# A nanobody against an AsnC family protein

The target was an AsnC family protein from Paracoccaceae.

Target sequence: MTTCVFVQIRCKPGTTYKVAEEIALREIHSELYSTSGEYDLLMKLYIPEGEDIGKFINEHLLDIDGIERSLTTLTFKAF

Starting nanobody, numbered sequentially along the chain: QVQLQESGGGLVQAGGSLRLSCAASGTDLRILLGGWYRQAPGKEREFVATIYGGGSTYYADSVKGRFTISRDNAKNTVYLQMNSLKPEDTAVYYCAVIVRDEDGYHYDYDYWGQGTQVTVSS

Folding the sequences together gives this model.
């Protein structure tokens, strides 16, 4: 049915909470966390099976002002 | 336990319209997303449409502009309005949802309906 992916998001300095607020308003994620390390946010979301994951993320996420880069991690099986 | 009840299928002439419904029953559930898939005889199941909790929608190219997915959170129901139907839309249509169980650790669960037949005559 759907593919579960995680997206790590690096934000421009000072923009992390603004980016997180915008993501929260769009409500496409199932979970969203601030994180330490190289990235600032970790997002869990579901994408329709067979759809272009990169296109989906570009169309629904990466147009948000403040995002510098992202890393998408596919999942294959939940335990 | 979540149960899905699909309705609204049937026979319609090309150019016609149908509205499918998928009602989810269960206690303390939140639908994270709902969707519709279809399978024609001898073909693989294909994606039709999905709607997220906040109302964002996503459609397969083959139905974009003709089909509209919507949801009613109070009724835990997902709808598919199918307009300008073509014979190639003939298939069994399946509702599928991801729900979060609000009673426990908030695990996400997949549920599928039994399917409803849509037949579009030329």

All structures and binding outcomes here were computed, and none was checked by experiment.

## CDR3 beside the target's K44

Let's begin with D108I, in the binder's CDR3, which was predicted to impair binding. The aspartate had formed a salt bridge with the target's K44, and had both hydrogen-bonded to and rested against the target's Y46. Isoleucine offers neither a charge nor a hydrogen-bonding group, and the mutant could not be placed reliably on the target. The starting design remained the reference, our best design so far.

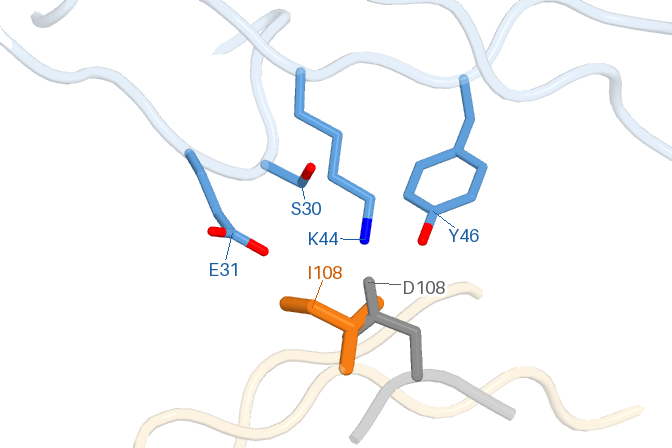
D108I near the target's S30, E31, K44 and Y46, with the old side chain in gray, the new one in orange and target residues in blue. The close-ups each come from a single predicted structure, whose polar contacts are dashed; a bond that most other predictions lack is treated as absent in the text.

D108N was also disfavored by the calculation. Asparagine keeps the shape of aspartate and can hydrogen-bond, yet the binding pose was again uncertain. That suggested a role for the negative charge facing the target's K44, although we had no trustworthy contacts to inspect.

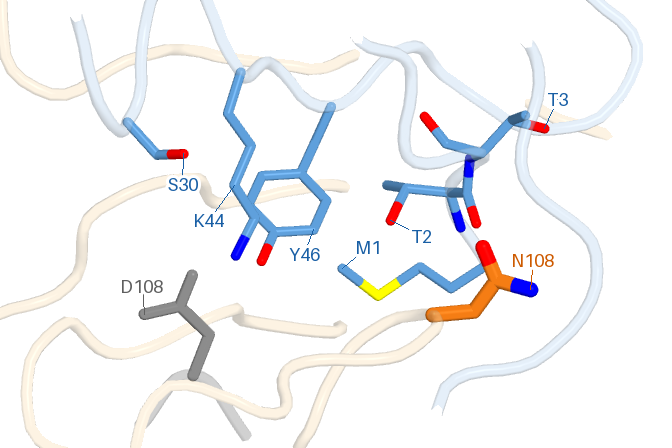
D108N, with the mutant laid onto the earlier design's pose, and the target's M1, T2, T3, S30, K44 and Y46.

## CDR2 near the target's H60, and CDR3 near its E31

In CDR2, S56I was predicted to improve binding. The serine had only grazed the target's R26 and I28, whereas isoleucine settled against the target's H60. Over in CDR3, the binder's R100 gained close contact with the target's E31. A branched hydrocarbon probably covered the histidine ring in a way the small serine could not. This mutant became the reference.

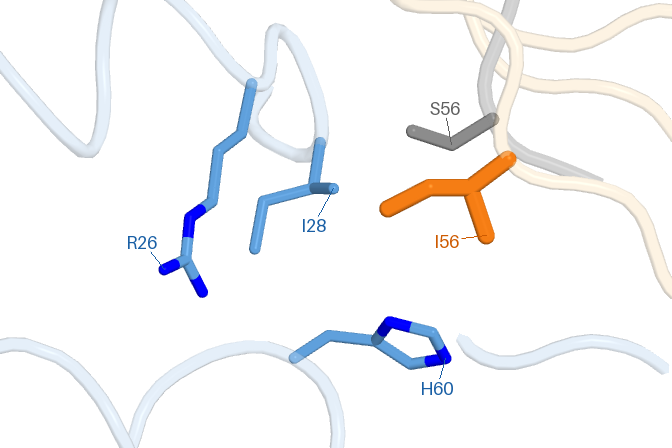
S56I with the target's R26, I28 and H60.

The calculation strongly disfavored I56N. Asparagine left the target's H60, hydrogen-bonded to the backbone of R26 and leaned on I28. The binder's F47 picked up the target's P48, but the binder's L32, Y52 and R100 lost their packing with the target's S30, P48 and E31, respectively. So a new hydrogen bond apparently did not pay for a nonpolar contact and the wider loosening. I56 stayed.

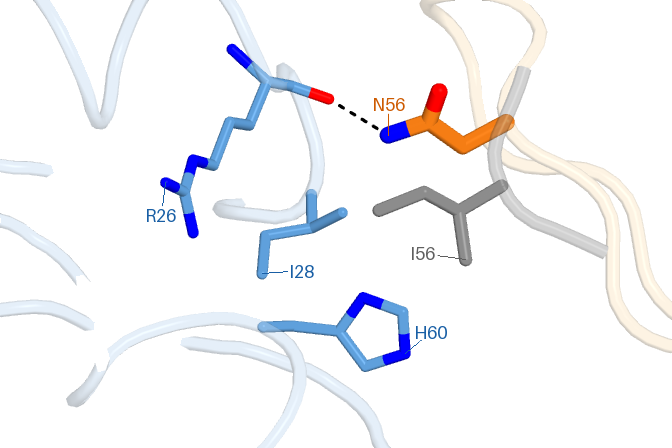
I56N with the target's R26, I28 and H60.

Back in CDR3, D108T was predicted to impair binding severely. In this reference, the aspartate hydrogen-bonded to the target's S30 as well as Y46 and held its salt bridge to K44, despite lying near the negative E31. Threonine merely brushed S30, K44 and Y46. The binder's R100 also lost its salt bridge and packing with the target's E31, while the binder's R30 paired with the target's E27. A short, neutral side chain seemed unable to hold this polar cluster together.

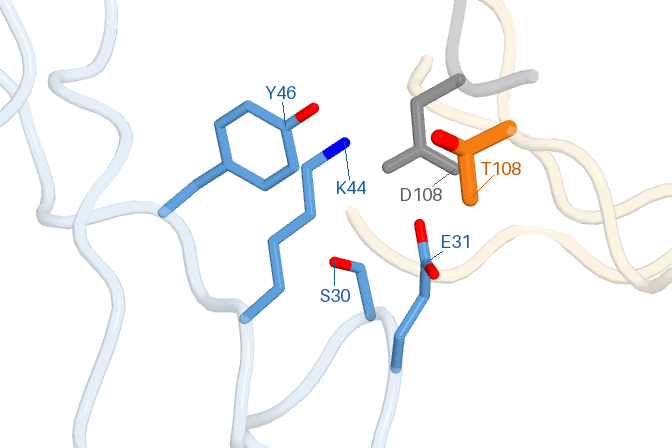
D108T with the target's S30, E31, K44 and Y46.

Y58A, in CDR2, left predicted binding about unchanged. The tyrosine had lain against the target's P48, E51 and F56 and hydrogen-bonded to its H60, while alanine touched only E51. You might expect such a loss to matter, but the ring evidently contributed little on balance. The reference kept its tyrosine.

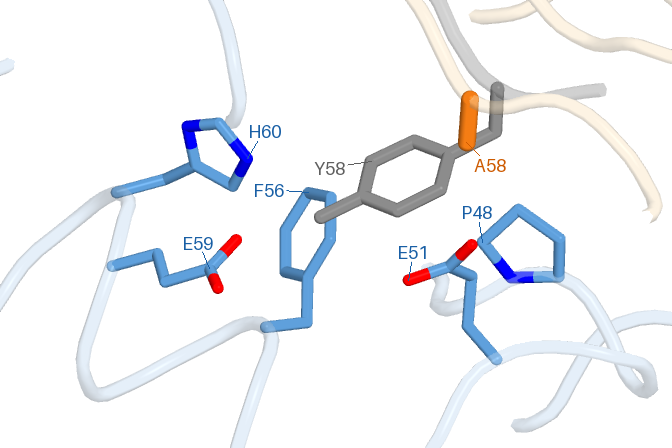
Y58A with the target's P48, E51, F56, E59 and H60.

Y58S was favored by the calculation. Serine gave up the tyrosine's contacts with the target's F56 and H60, but stayed against P48 and E51 and hydrogen-bonded to E51. The binder's framework residue F47 also gained the target's G50. Compare this with alanine: shrinking the side chain was not enough, so the likely advantage was a hydroxyl at the right distance from the glutamate. The reference now carried S56I+Y58S.

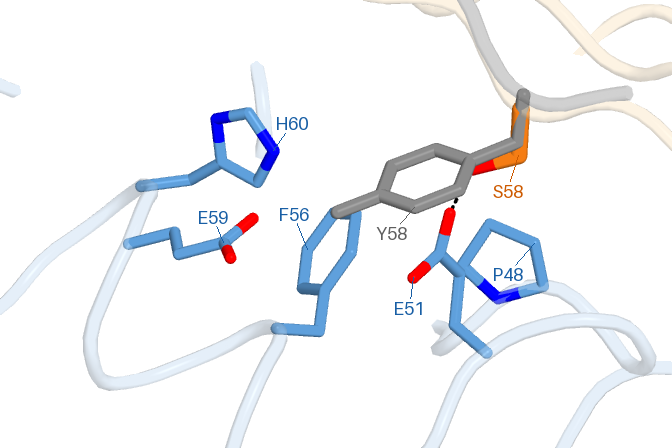
Y58S with the target's P48, E51, F56, E59 and H60.

## The CDR loops along the target's E27 to E31

L33I+G54R, with swaps in CDR1 and CDR2, was heavily disfavored by the calculation. L33 had scarcely reached the target's T2 and Y46, and isoleucine now sat against T2 and P48. G54 had skimmed the target's L25, R26 and E27; arginine pressed against them and hydrogen-bonded to the backbones of L25 and R26. The binder's R30 added hydrogen bonds to the backbone of the target's H29 and S30, and the binder's L32 met the target's Y46.

On the other side, however, the binder's F47 came away from the target's E49 and G50, and the binder's S58 from the target's P48. Perhaps the nanobody had shifted toward one loop at the expense of another. We could not assign the damage to either swap, and neither was kept.

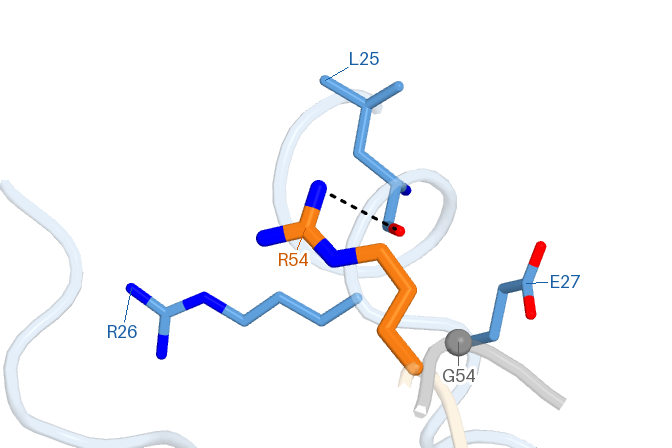
The G54R swap with the target's L25, R26 and E27.

Y52H+I56L, both in CDR2, was predicted to impair binding. Histidine reproduced the tyrosine's packing on the target's I28, P48 and F56, and its hydrogen bond to the backbone of Y46. Leucine kept the contacts that isoleucine made in this reference, with the target's F56 and H60, and added I28. The binder's G54 gained a backbone hydrogen bond with the target's E27, while the binder's D108 lost its bond to the target's S30. These modest differences did not clearly explain the result, and the reference stood.

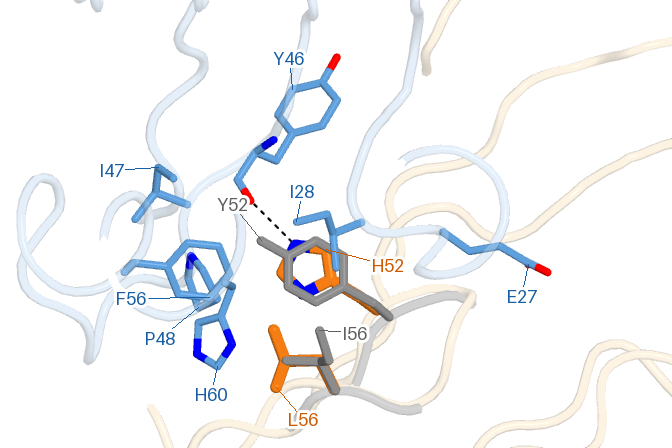
Y52H+I56L with the target's E27, I28, Y46, I47, P48, F56 and H60.

On this reference, D108N was predicted to impair binding greatly. The aspartate's links to the target's S30, K44 and Y46 disappeared, and asparagine found no lasting partner. Just as with threonine, the binder's R100 let go of the target's E31 and the binder's R30 paired with the target's E27. Removing this one charge appeared to unseat the neighboring part of CDR3 too.

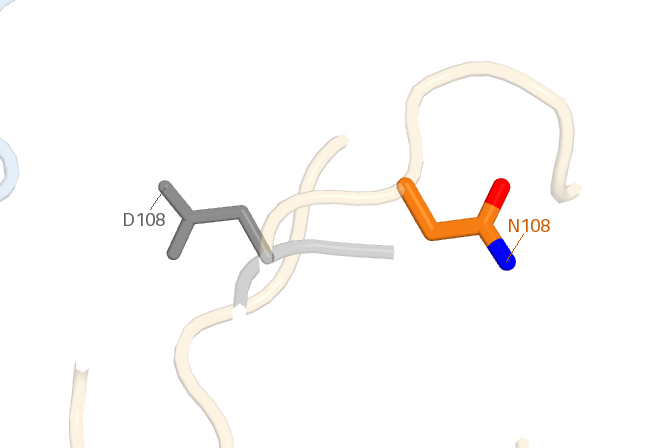
D108N, with the old binder laid onto the new pose and no target residue near enough to be drawn.

G53R+Y107R, in CDR2 and CDR3, was favored by the calculation. G53 had hardly touched the target's E27; arginine lay along it and formed a salt bridge, and the binder's G54 gained a backbone-to-backbone hydrogen bond with the same glutamate. Position 107 made no persistent target contact as either tyrosine or arginine. Charge pairing at E27 was the natural explanation, but the swaps were never tested separately. Both joined the reference.

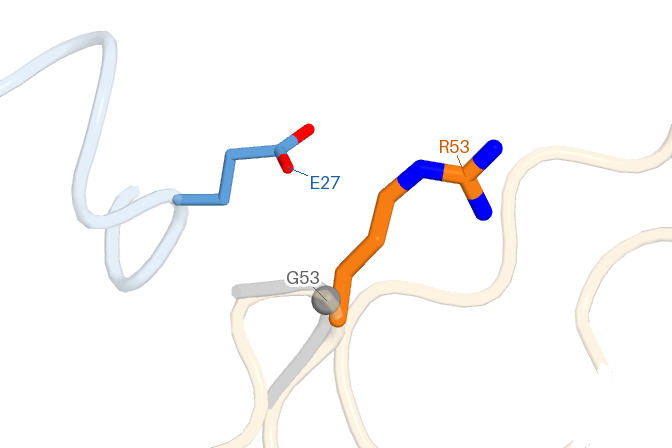
The G53R swap with the target's E27.

## Around the target's Y46 and P48

The calculation came down strongly against L33I+D108R. The reference had a light touch from L33 on the target's T2 and Y46, and the full D108 network with the target's S30, K44 and Y46. The mutant gave no dependable pose. Putting a positive charge opposite K44 was a plausible cause, though this pair alone could not establish it.

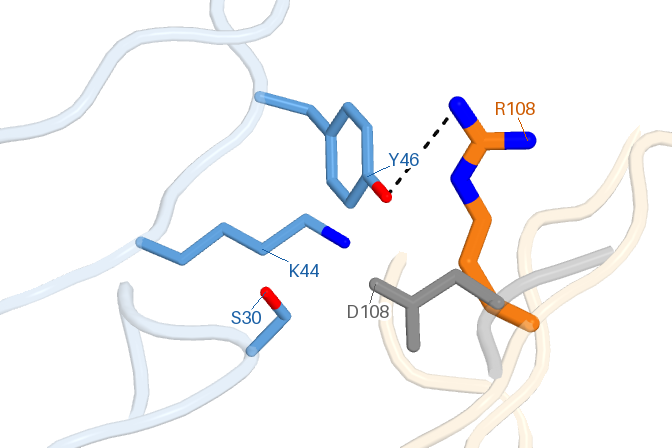
The D108R swap with the target's S30, K44 and Y46.

D108E was predicted to impair binding. Notice that glutamate kept the aspartate's hydrogen bonds to the target's S30 and Y46, the packing on Y46 and the salt bridge to K44, and remained near E31. The binder's R100 was even relieved of its closeness to the like-charged K44. The contacts therefore did not account for the outcome; the longer side chain may simply have fitted less comfortably. D108 stayed.

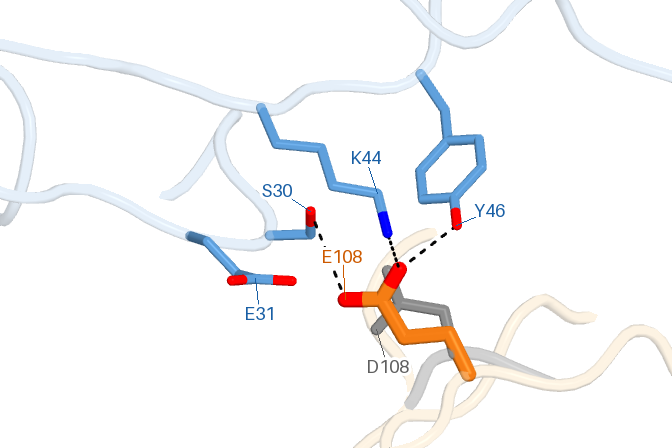
D108E with the target's S30, E31, K44 and Y46.

In CDR1, L33F was disfavored by the calculation. Phenylalanine replaced the leucine's faint contact with the target's T2 and Y46 with firmer packing on T2 and P48. Nothing in those contacts explained the decline, but isoleucine had reached the same partners in L33I+G54R, another disfavored mutant. Filling this space had shown no benefit, and the leucine remained.

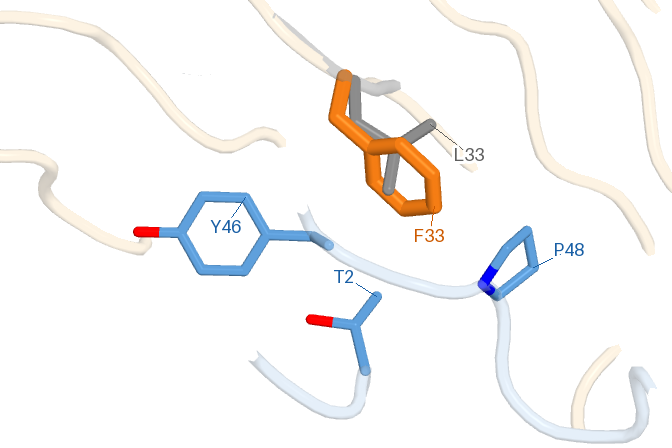
L33F with the target's T2, Y46 and P48.

For Y52L+I56W, the prediction was a large impairment of binding. Leucine at 52 still met the target's P48 and F56, but lost I28 and the hydrogen bond to the backbone of Y46. Tryptophan at 56 spread from the target's H60 across P48, E51 and F56, and hydrogen-bonded to H60. Meanwhile the binder's F47 lost the target's E49 and G50, and the binder's S58 lost P48. The missing tyrosine, crowding by tryptophan, or both could have been responsible. Neither swap went forward.

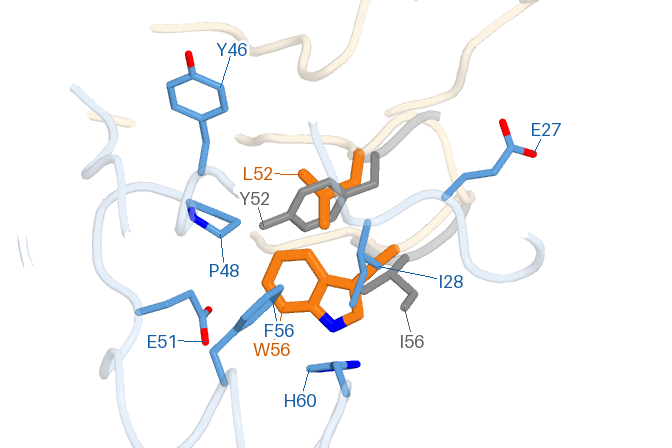
Y52L+I56W with the target's E27, I28, Y46, P48, E51, F56 and H60.

I56R was predicted to impair binding. Like isoleucine, arginine rested on the target's H60, and it added a hydrogen bond there. But it also brought a positive charge close to the target's R26, and that repulsion may have outweighed the gain. Reaching H60 was not sufficient, and I56 was retained.

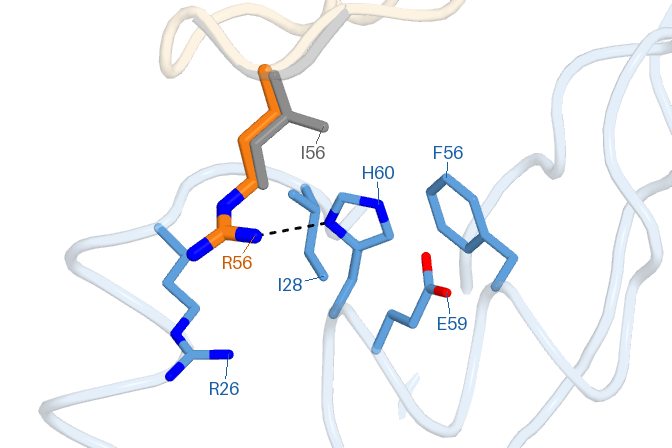
I56R with the target's R26, I28, F56, E59 and H60.

D108R by itself was sharply disfavored by the calculation. Arginine still lay against the target's Y46, but the salt bridge to K44 and the hydrogen bonds to S30 and Y46 were gone. The binder's G54 lost its backbone bond with the target's E27, and the binder's S58 and R100 lost packing with the target's P48 and E31, though the binder's F47 gained P48. Reversing the charge, with its added bulk, was thus enough for a large predicted loss without L33I.

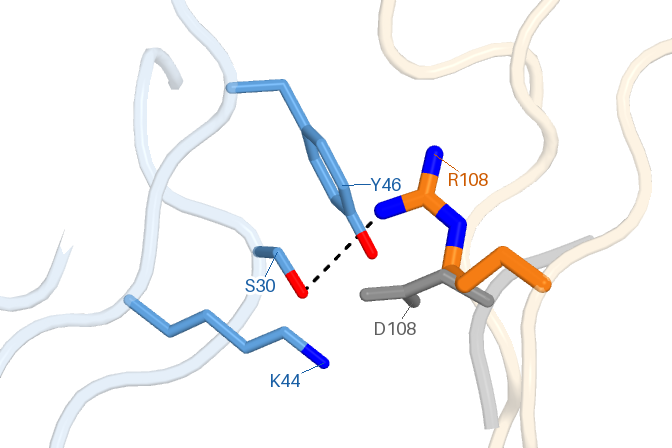
D108R with the target's S30, K44 and Y46.

S58R was predicted to impair binding. Serine had touched the target's P48 and E51 and hydrogen-bonded to E51. Arginine left P48, made a salt bridge with E51 and hydrogen-bonded to the backbones of E49 and G50. Those bonds looked attractive, but the binder's F47 lost its packing on that same E49 and G50. The long side chain may have displaced a more useful contact, and the reference kept S58.

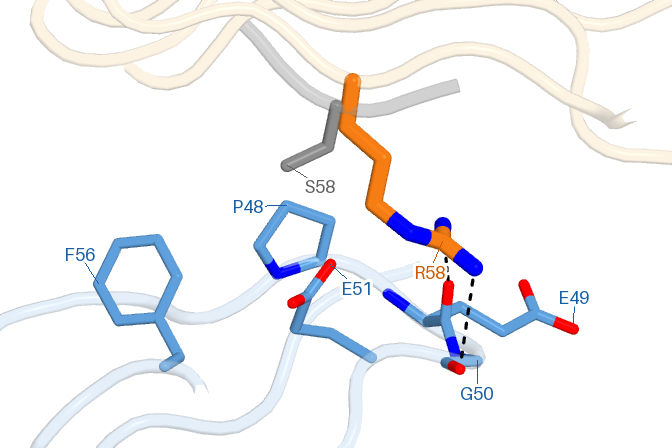
S58R with the target's P48, E49, G50, E51 and F56.

## The whole interface

The best design overall carried G53R+S56I+Y58S+Y107R. The calculation favored it over the starting nanobody by a wide margin and modelled its interface with confidence.

Final sequence: QVQLQESGGGLVQAGGSLRLSCAASGTDLRILLGGWYRQAPGKEREFVATIYRGGITSYADSVKGRFTISRDNAKNTVYLQMNSLKPEDTAVYYCAVIVRDEDGYHRDYDYWGQGTQVTVSS

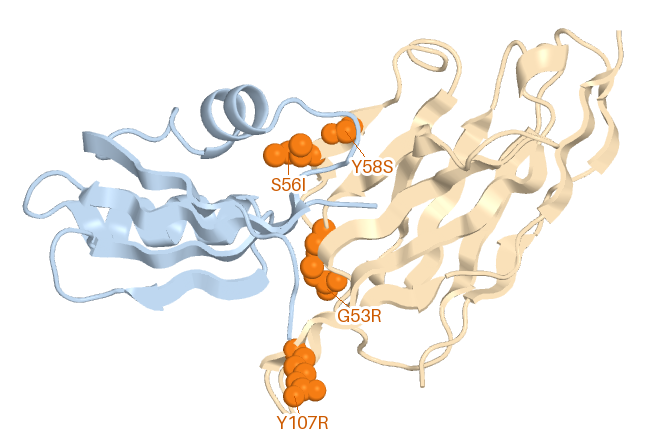
The whole final complex, with the target in pale blue, the binder in pale orange and the side chains that differ from the start as orange spheres.

So what did this target want from a binder? Most clearly, the predictions favored aspartate at binder position 108, facing the target's S30, K44 and Y46, with the binder's R100 paired to the target's E31. Neutral and positive replacements at 108 were disfavored, and so was the longer glutamate.

In CDR2, they favored the compact, nonpolar isoleucine at 56 against the target's H60, and a small hydroxyl at 58 toward the target's E51. Arginine at 53 complemented the target's E27, though its predicted benefit was seen only together with Y107R. Tyrosine at 52 lay among the target's I28, P48 and F56 and was replaced only in double mutants, both disfavored.

Around this core, the binder's Y37 held the target's M1, L32 met the target's S30, I98 met T2 and Y46, T50 met P48, and F47 covered E49 and G50. None of these binder positions was varied.

The predictions argued against asparagine or arginine at 56, phenylalanine at 33, and bulky swaps that pulled the binder's F47 off the target's loop. They favored side chains that fitted while leaving their neighbors' contacts intact over those that simply touched more of the target.